The binder covers a surface made largely of loops, where methionine, proline, tyrosine and tryptophan side chains offer nonpolar footholds. A lysine and a glutamate form a polar corner, and a helix bearing valines and a leucine continues the site. This surface belongs to a ubiquitin-like domain-containing protein from Morchella.

Target sequence: MTFLTIQIFIKKDCGKTITLDVNPSDSIKTVKAKIQDKEGMVPTHYFRLKFNCKYLDDDKTVEFYQVVKESTLWMVWPLPGDVRGKVDGLGAVSSMA

The design is a 63-residue minibinder, with two helices joined by a loop.

Starting sequence: SPQDLKNLRRMKRLRRELKRIIDEAKRNPGKASKSNLREMENHYRRMGRRIRDYELYIKLKSQ

In silico complex, binder last:
Amino acid sequence: MTFLTIQIFIKKDCGKTITLDVNPSDSIKTVKAKIQDKEGMVPTHYFRLKFNCKYLDDDKTVEFYQVVKESTLWMVWPLPGDVRGKVDGLGAVSSMA
Amino acid sequence: SPQDLKNLRRMKRLRRELKRIIDEAKRNPGKASKSNLREMENHYRRMGRRIRDYELYIKLKSQ
Repeated sequence: MTFLTIQIFIKKDCGKTITLDVNPSDSIKTVKAKIQDKEGMVPTHYFRLKFNCKYLDDDKTVEFYQVVKESTLWMVWPLPGDVRGKVDGLGAVSSMA
Repeated sequence: SPQDLKNLRRMKRLRRELKRIIDEAKRNPGKASKSNLREMENHYRRMGRRIRDYELYIKLKSQ
């Protein structure tokens, strides 16, 4: 018997939307594990979840971010080391083409 | 700079780790959805391009 579960949506980078049942007390780490259980092998430390333009910390809970039933979280794959603006400022390479 | 090189090494390590995960998923069909495998492979390619850009940035900054 499951109490206090809410249904939320996860929007994947490829455009697919999946549905998860989560407890508001679940950590974001737990939510990522549920994504892995539903979608199969996916490296949870390479993607992050976003809600209301904020990256969600693994150690915080669903309720901490005020995620409610039928909210959509965005599954994103951030890339470190964005230097596009920095290279343009150096004048060596144009990335605007 | 020492921080730039540390960042580059971390990016390269993460990319190698992702390659191992992709290869494992290919050896075990059904363990990862086709859409997950596609997303991982796309990210792997994107990381490669980002690493090359970062190497260029370090080179230009040192001039």

All structures here are computed rather than measured, as is every verdict on whether binding rises, falls or holds steady. Each mutant is made from the best design so far, called the working design, and compared with it.

Q: Does N36S reduce the binder's affinity for the target?

A: No, it raises predicted affinity greatly. In the binder's second helix, Asn36 hydrogen-bonds to target Lys12 and the backbone of target Glu39. Serine bonds to both residues too, while the binder's own Glu39 gains a salt bridge with Lys12. The shorter side chain may let this polar cluster fit together more closely. This mutant becomes the working design.

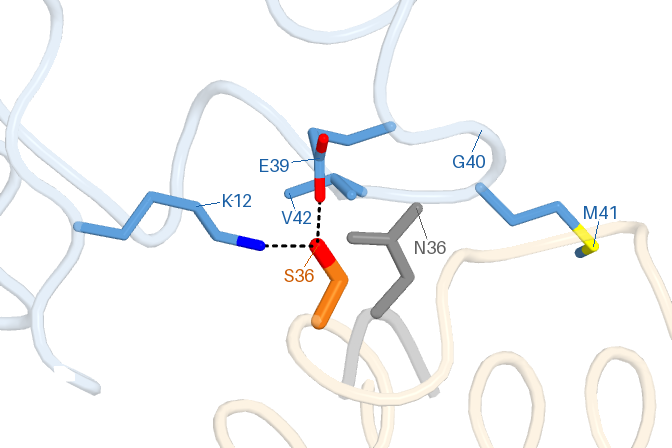
N36S is shown with the old side chain in gray, the new one in orange, and target residues including Lys12 and Glu39 in blue. Dashes in these pictures mark polar contacts in a single prediction; the description keeps to bonds found in a majority of the models.

Q: Could you check whether R50Y gives the target a stronger partner than the working design?

A: No, the predicted partner is much weaker. Tyrosine at this second-helix position keeps arginine's contact with target Leu79 and reaches Val87, but the binder shifts. Binder Glu39 loses its packing against target Asp13, and binder Met47 leaves target Pro80. The local gain appears to cost more elsewhere.

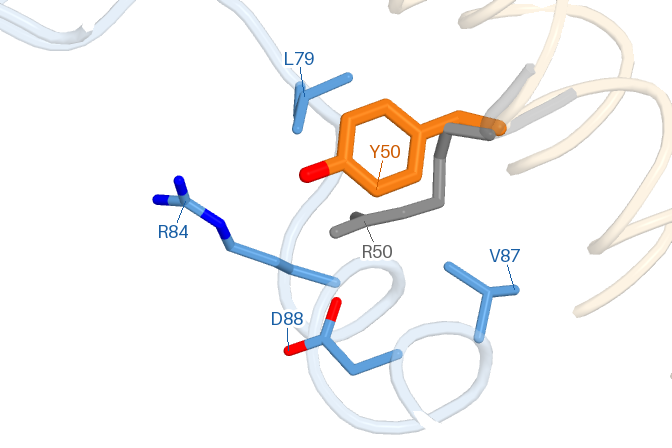
R50Y is shown near target Leu79 and Val87, with the old binder overlaid on the new pose.

Q: Which label fits A32V: beneficial, detrimental or neutral?

A: Detrimental, with a large predicted loss. Ala32, in the binder's loop, only grazes target Glu39, Gly40 and Met41. The valine mutant cannot be placed reliably on the target, so there are no new contacts to explain the result.

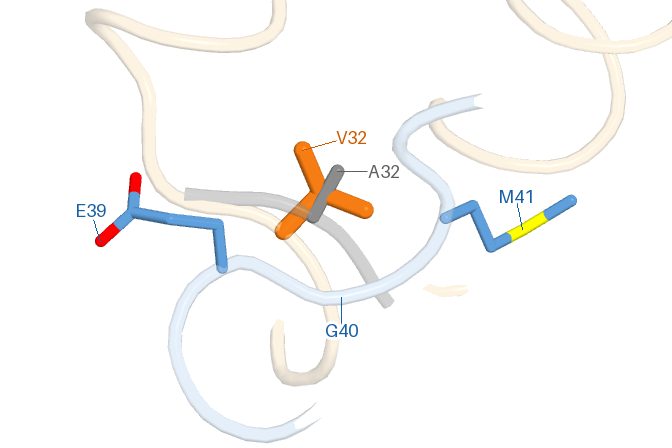
A32V is overlaid on the earlier pose beside target Glu39, Gly40 and Met41.

Q: How does N7W/S36Y/H43L change affinity for the target?

A: It probably lowers it, and the predicted drop is large. Binder Asn7 has no steady partner, but Ser36 bonds to target Lys12 and Glu39, and binder His43 rests against target Trp77 and Leu79. No convincing complex emerges for the mutant. Tyrosine may crowd the polar corner, though any of the mutations could contribute.

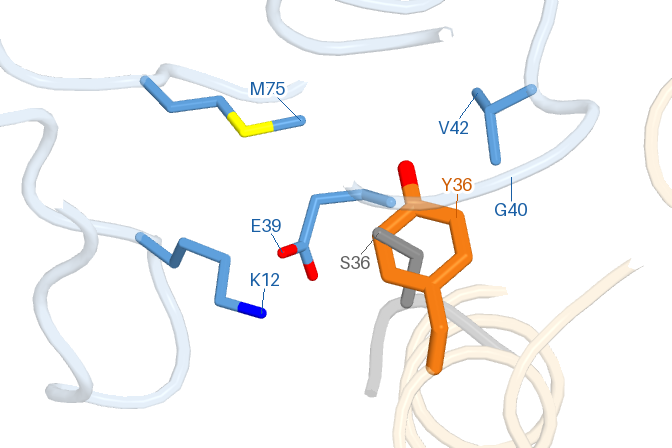
S36Y is shown with target Lys12, Glu39, Val42 and Met75.

Q: True or false: E17I/S36R/M47W strengthens binding to the target?

A: False; predicted binding gets far weaker, and the binder's placement becomes uncertain. Isoleucine cannot reproduce the hydrogen bond from binder Glu17 to target Tyr46. Arginine replaces the compact Ser36, and tryptophan adds bulk where binder Met47 meets target Tyr46 and Pro80. Their separate effects are unknown from this mutant.

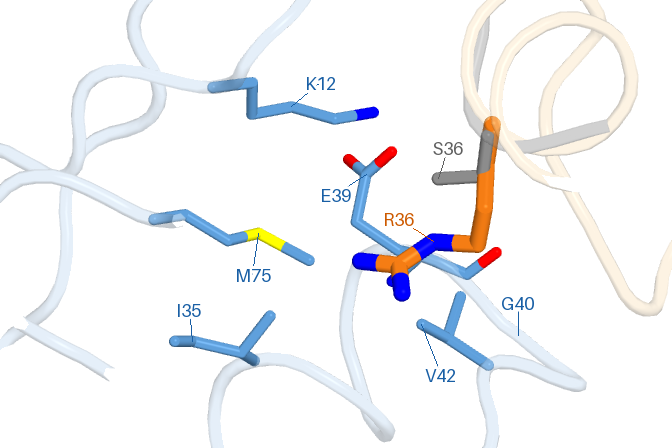
S36R is overlaid on the earlier pose near target Lys12, Ile35 and Glu39.

Q: Does L14F/L18K/H43W reduce the binder's affinity for the target?

A: Yes, it sharply reduces predicted affinity. Leu14 and Leu18, in the binder's first helix, both lie against target Tyr46 and hydrogen-bond to it through their backbones. Altering them while enlarging binder His43 may disturb packing around target Tyr46 and Trp77 at once, but there is no dependable model of the complex to confirm this.

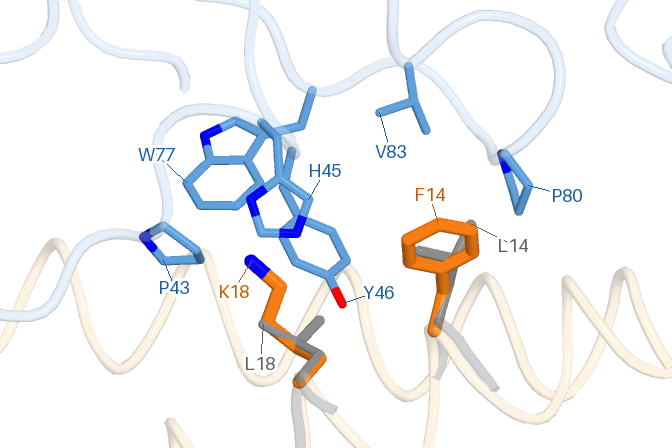
L14F and L18K are overlaid on the earlier pose near target Pro43, His45 and Tyr46.

Q: Does L14K/A32V/R50Y give the target a stronger partner than the working design?

A: Yes, a stronger partner is predicted. Binder Lys14 preserves the packing and backbone hydrogen bond with target Tyr46, Val32 settles against target Met41, and Tyr50 lies on target Leu79 and Pro80. Binder Ser35 also reaches target Lys16, and binder His43 gains a hydrogen bond to the backbone of target Trp77.

A32V and R50Y each do harm alone, so their effects evidently depend on the surrounding sequence. L14K is not tested alone, and the credit belongs to the combination. All three mutations enter the working design.

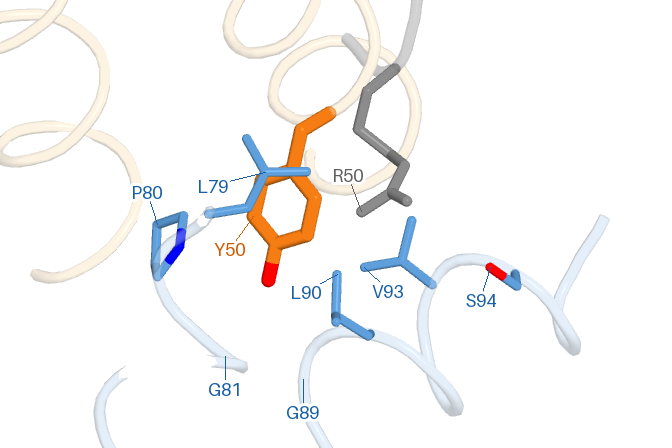
R50Y is shown with target Leu79, Pro80 and Gly81.

Q: Is S36H beneficial, detrimental or neutral?

A: Detrimental, and heavily so in the prediction. With Ser36 replaced, the binder finds no clear seat on the target. Histidine can form hydrogen bonds, but its ring is probably too large to take serine's place beside target Lys12 and Glu39.

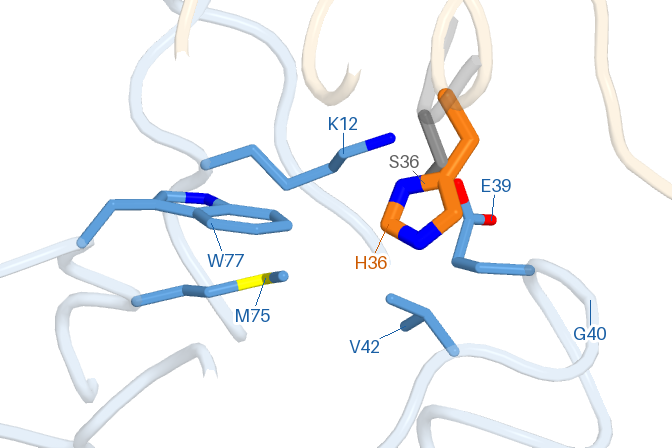
S36H is shown with target Lys12, Glu39, Met75 and Trp77.

Q: How does S36F/M40F/Y57W change affinity for the target?

A: It probably lowers it, by a wide computed margin. Phenylalanine lacks the hydroxyl that binder Ser36 offers to target Lys12 and Glu39. Another rigid ring replaces binder Met40, which fits against target Pro43 and Trp77, while binder Tyr57 has no steady contact to lose. The mutant's position is unresolved, and no single cause can be assigned.

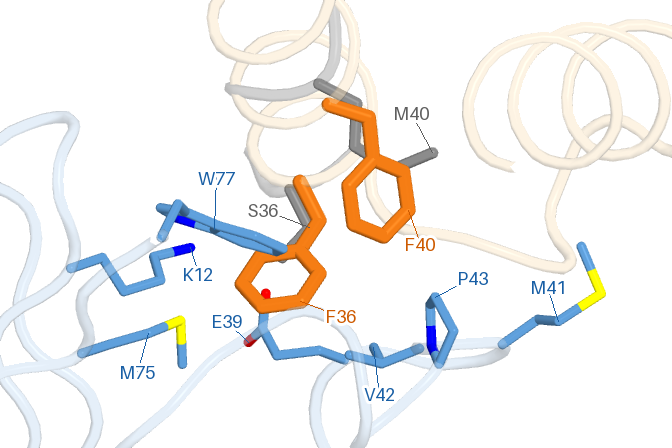
S36F and M40F are shown with target Lys12, Glu39, Pro43 and Trp77.

Q: True or false: S36R on its own strengthens binding to the target?

A: False; modelled binding gets much weaker, with no trustworthy bound arrangement. Arginine might seem a natural partner for target Glu39, but it is long and brings positive charge toward target Lys12. Since histidine also fares badly and serine outdoes asparagine, size is the simplest inference.

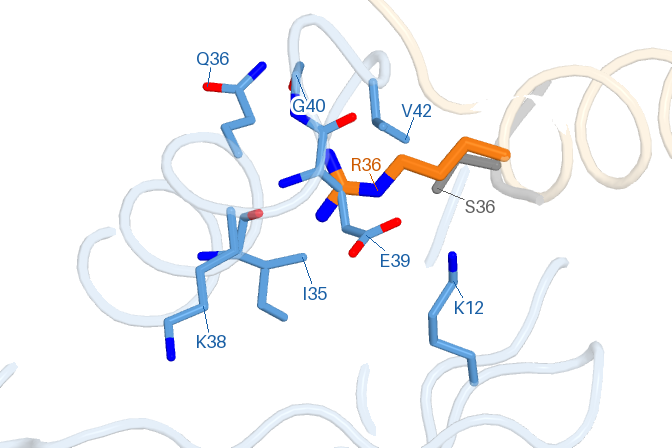
S36R is overlaid on the earlier pose near target Lys12, Lys38 and Glu39.

Q: Does K31Q reduce the binder's affinity for the target?

A: No, it leaves predicted affinity about as it is. This binder loop residue bonds to target Met41 backbone to backbone, which either amino acid can do. Glutamine adds packing against Met41, and binder Tyr54 meets target Val83, without a clear benefit. The working design keeps Lys31.

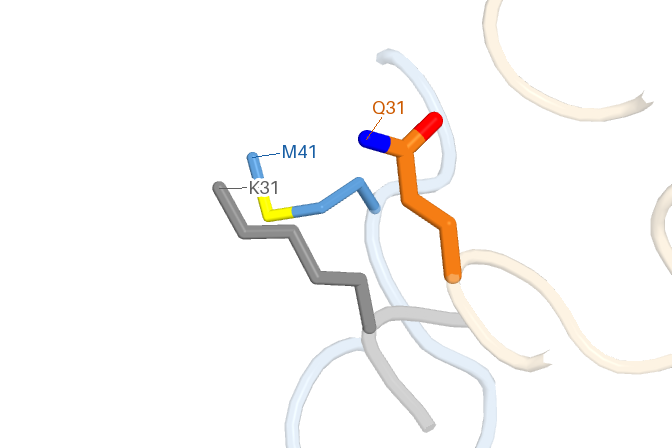
K31Q is shown beside target Met41.

Q: Could you check whether K31Y/M40Y/Y54W gives the target a stronger partner than the working design?

A: No, a far weaker one is predicted, and its docking is uncertain. Beforehand, binder Lys31 holds target Met41 through the backbone, Tyr54 has no consistent contact, and Met40 nestles against target Pro43 and Trp77. Losing the flexible methionine is a plausible cause, although this mutant does not isolate it.

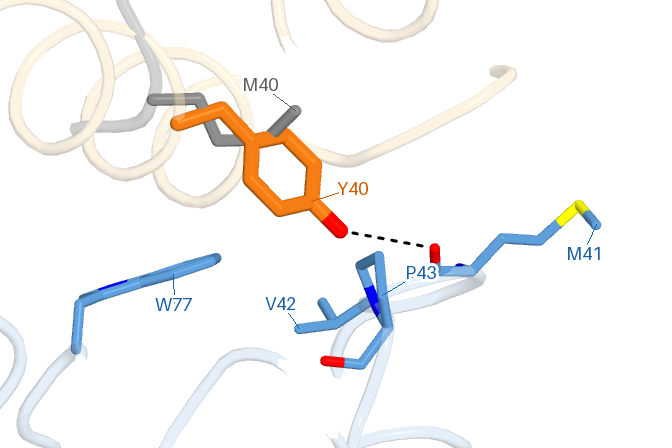
M40Y is shown with target Met41, Val42, Pro43 and Trp77.

Q: Which label fits R10W/V32M/D53Y: beneficial, detrimental or neutral?

A: Detrimental, with a steep predicted decline. Binder Trp10 gains packing on target Pro80, Met32 stays against target Met41, and Tyr53 meets target Val87. Binder Asp4 forms a salt bridge with target Lys86, and binder Asn7 touches target Pro80 and Val83. However, hydrogen bonds disappear between the backbone of binder Leu18 and target Tyr46, and from binder His43 and Arg46 to the backbone of target Trp77. The added contacts may not compensate for loosening these established ones.

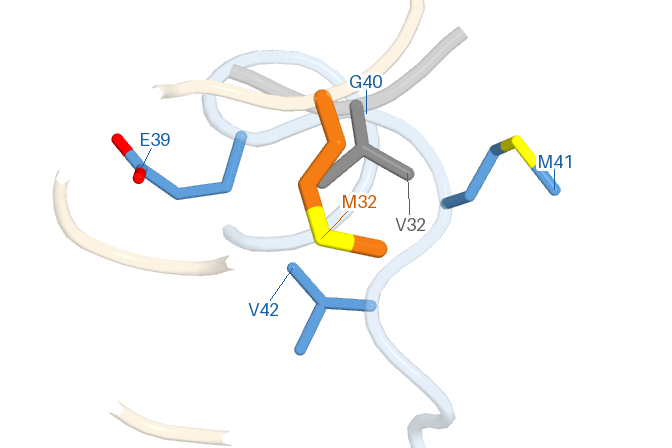
V32M is shown with target Glu39, Gly40, Met41 and Val42.

Q: How does Y50L change affinity for the target?

A: It probably raises it, according to the prediction. Leucine keeps the contact with target Leu79 and trades Pro80 for Val83 and Arg84 on the target's helix. Binder Met11 likewise moves from Pro80 to Val83, binder Asp53 meets target Val87, and binder Asp4 pairs with target Lys86, though binder His43 loses its hydrogen bond to target Trp77. A smaller, aliphatic side chain may let the binder sit better along that helix. Y50L joins the working design.

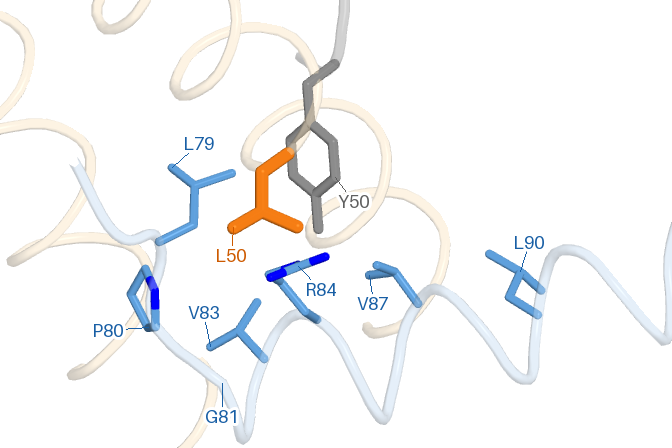
Y50L is shown with target Leu79, Pro80, Val83 and Arg84.

Q: True or false: E17Y strengthens binding to the target?

A: False; computed binding gets much weaker. Glu17, in the binder's first helix, hydrogen-bonds to target Tyr46, whereas tyrosine only leans against it. Binder Leu50 gains contact with target Pro80, but binder Leu18 loses its backbone bond to Tyr46, binder Glu39 its salt bridge with target Lys12, and binder His43 its packing on target Leu79. Exchanging this polar contact for a ring seems to unsettle much of the interface.

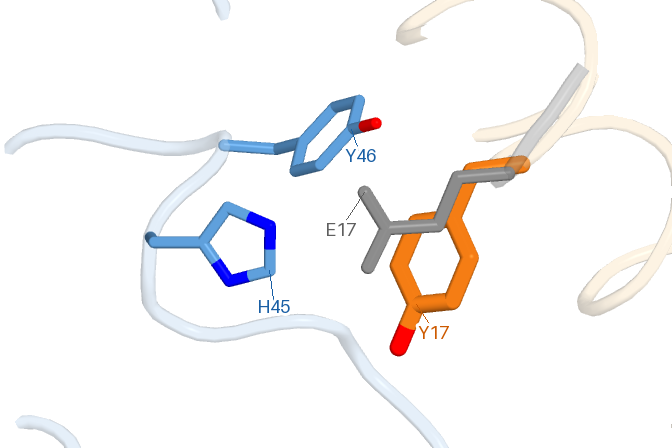
E17Y is shown beside target His45 and Tyr46.

Q: Does M40Y/H43Y/R46I reduce the binder's affinity for the target?

A: Yes, predicted affinity falls a long way. All three original residues face target Trp77 from the binder's second helix, with Met40 also touching target Pro43, and His43 and Arg46 touching target Leu79. The mutant has no well-defined placement, perhaps because this whole face is reshaped at once.

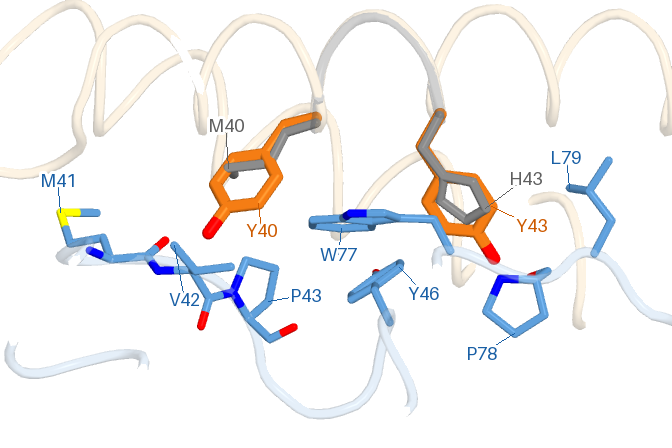
H43Y and M40Y are overlaid on the earlier pose near target Pro43, Trp77 and Leu79.

Q: Does R46Q give the target a stronger partner than the working design?

A: No, a much weaker one is expected. Binder Arg46 lies along target Leu79 and hydrogen-bonds to the backbone of target Trp77. Glutamine, shorter and uncharged, may be unable to do both jobs, although the modelled complex is too uncertain to show this.

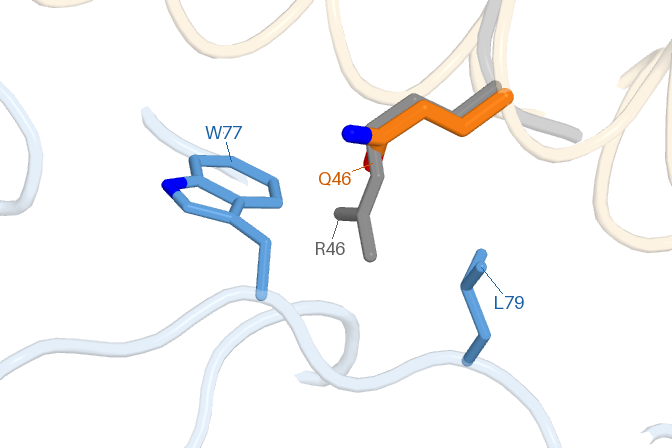
R46Q is shown with target Trp77 and Leu79.

Q: Is I21Y/E24R/S33T beneficial, detrimental or neutral?

A: Neutral, as far as the prediction can tell. Binder Tyr21 keeps isoleucine's contact with target Pro43 and extends to His45 and Tyr46. Binder position 24 remains without a steady partner, and Thr33 preserves serine's interactions with target Glu39. Binder Glu39 loses its salt bridge with target Lys12, possibly offsetting the added packing. These mutations are not carried forward.

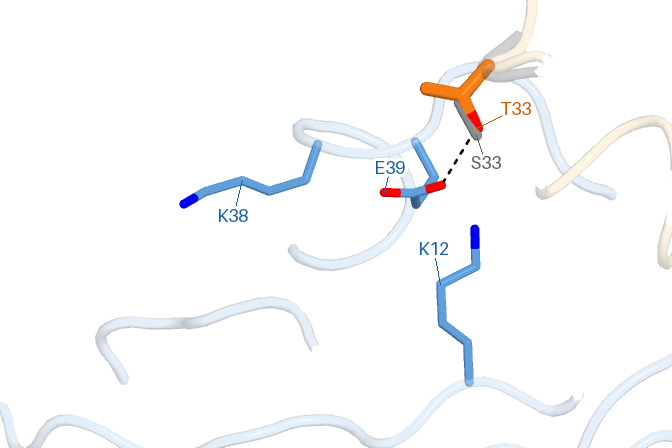
S33T is shown with target Lys12, Lys38 and Glu39.

The best design overall carries L14K/A32V/N36S/R50L. It is predicted to bind far better than the starting design, with a confidently modelled interface.

Final sequence: SPQDLKNLRRMKRKRRELKRIIDEAKRNPGKVSKSSLREMENHYRRMGRLIRDYELYIKLKSQ

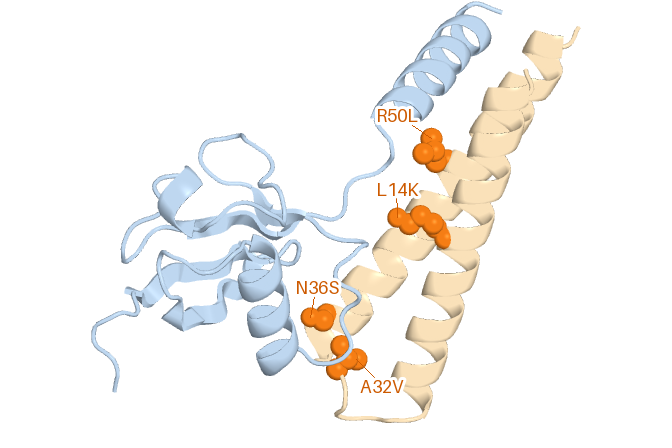
The final complex is shown with the target in pale blue, the binder in pale orange, and side chains that differ from the start as orange spheres.

At the target's polar corner, the predictions favor a small hydrogen-bonding residue at binder position 36, with serine the best of those tried. Beside it, binder Glu39 pairs with target Lys12 and bonds to the backbone of target Asp13 and Cys14. The binder's loop holds target Met41 and Glu39 through the backbones of positions 31 and 33, where modest side-chain changes appear tolerable.

Around target Tyr46, the favored binder has a hydrogen-bonding glutamate at 17 and side chains with aliphatic stretches at 14 and 18. Over target Trp77 and Leu79, it keeps flexible Met40, the ring of His43 and the long donor Arg46, of which only Arg46 is tested alone. Leucine at 50 supplies nonpolar packing toward the target's helix.

The predictions argue against bulk at binder position 36, tyrosine at 17 and shortening Arg46. Less certainly, they also disfavor aromatic rings at 40 and larger rings at 43. Extra packing is a poor trade on this target when it costs the hydrogen bonds around its Tyr46 and Trp77.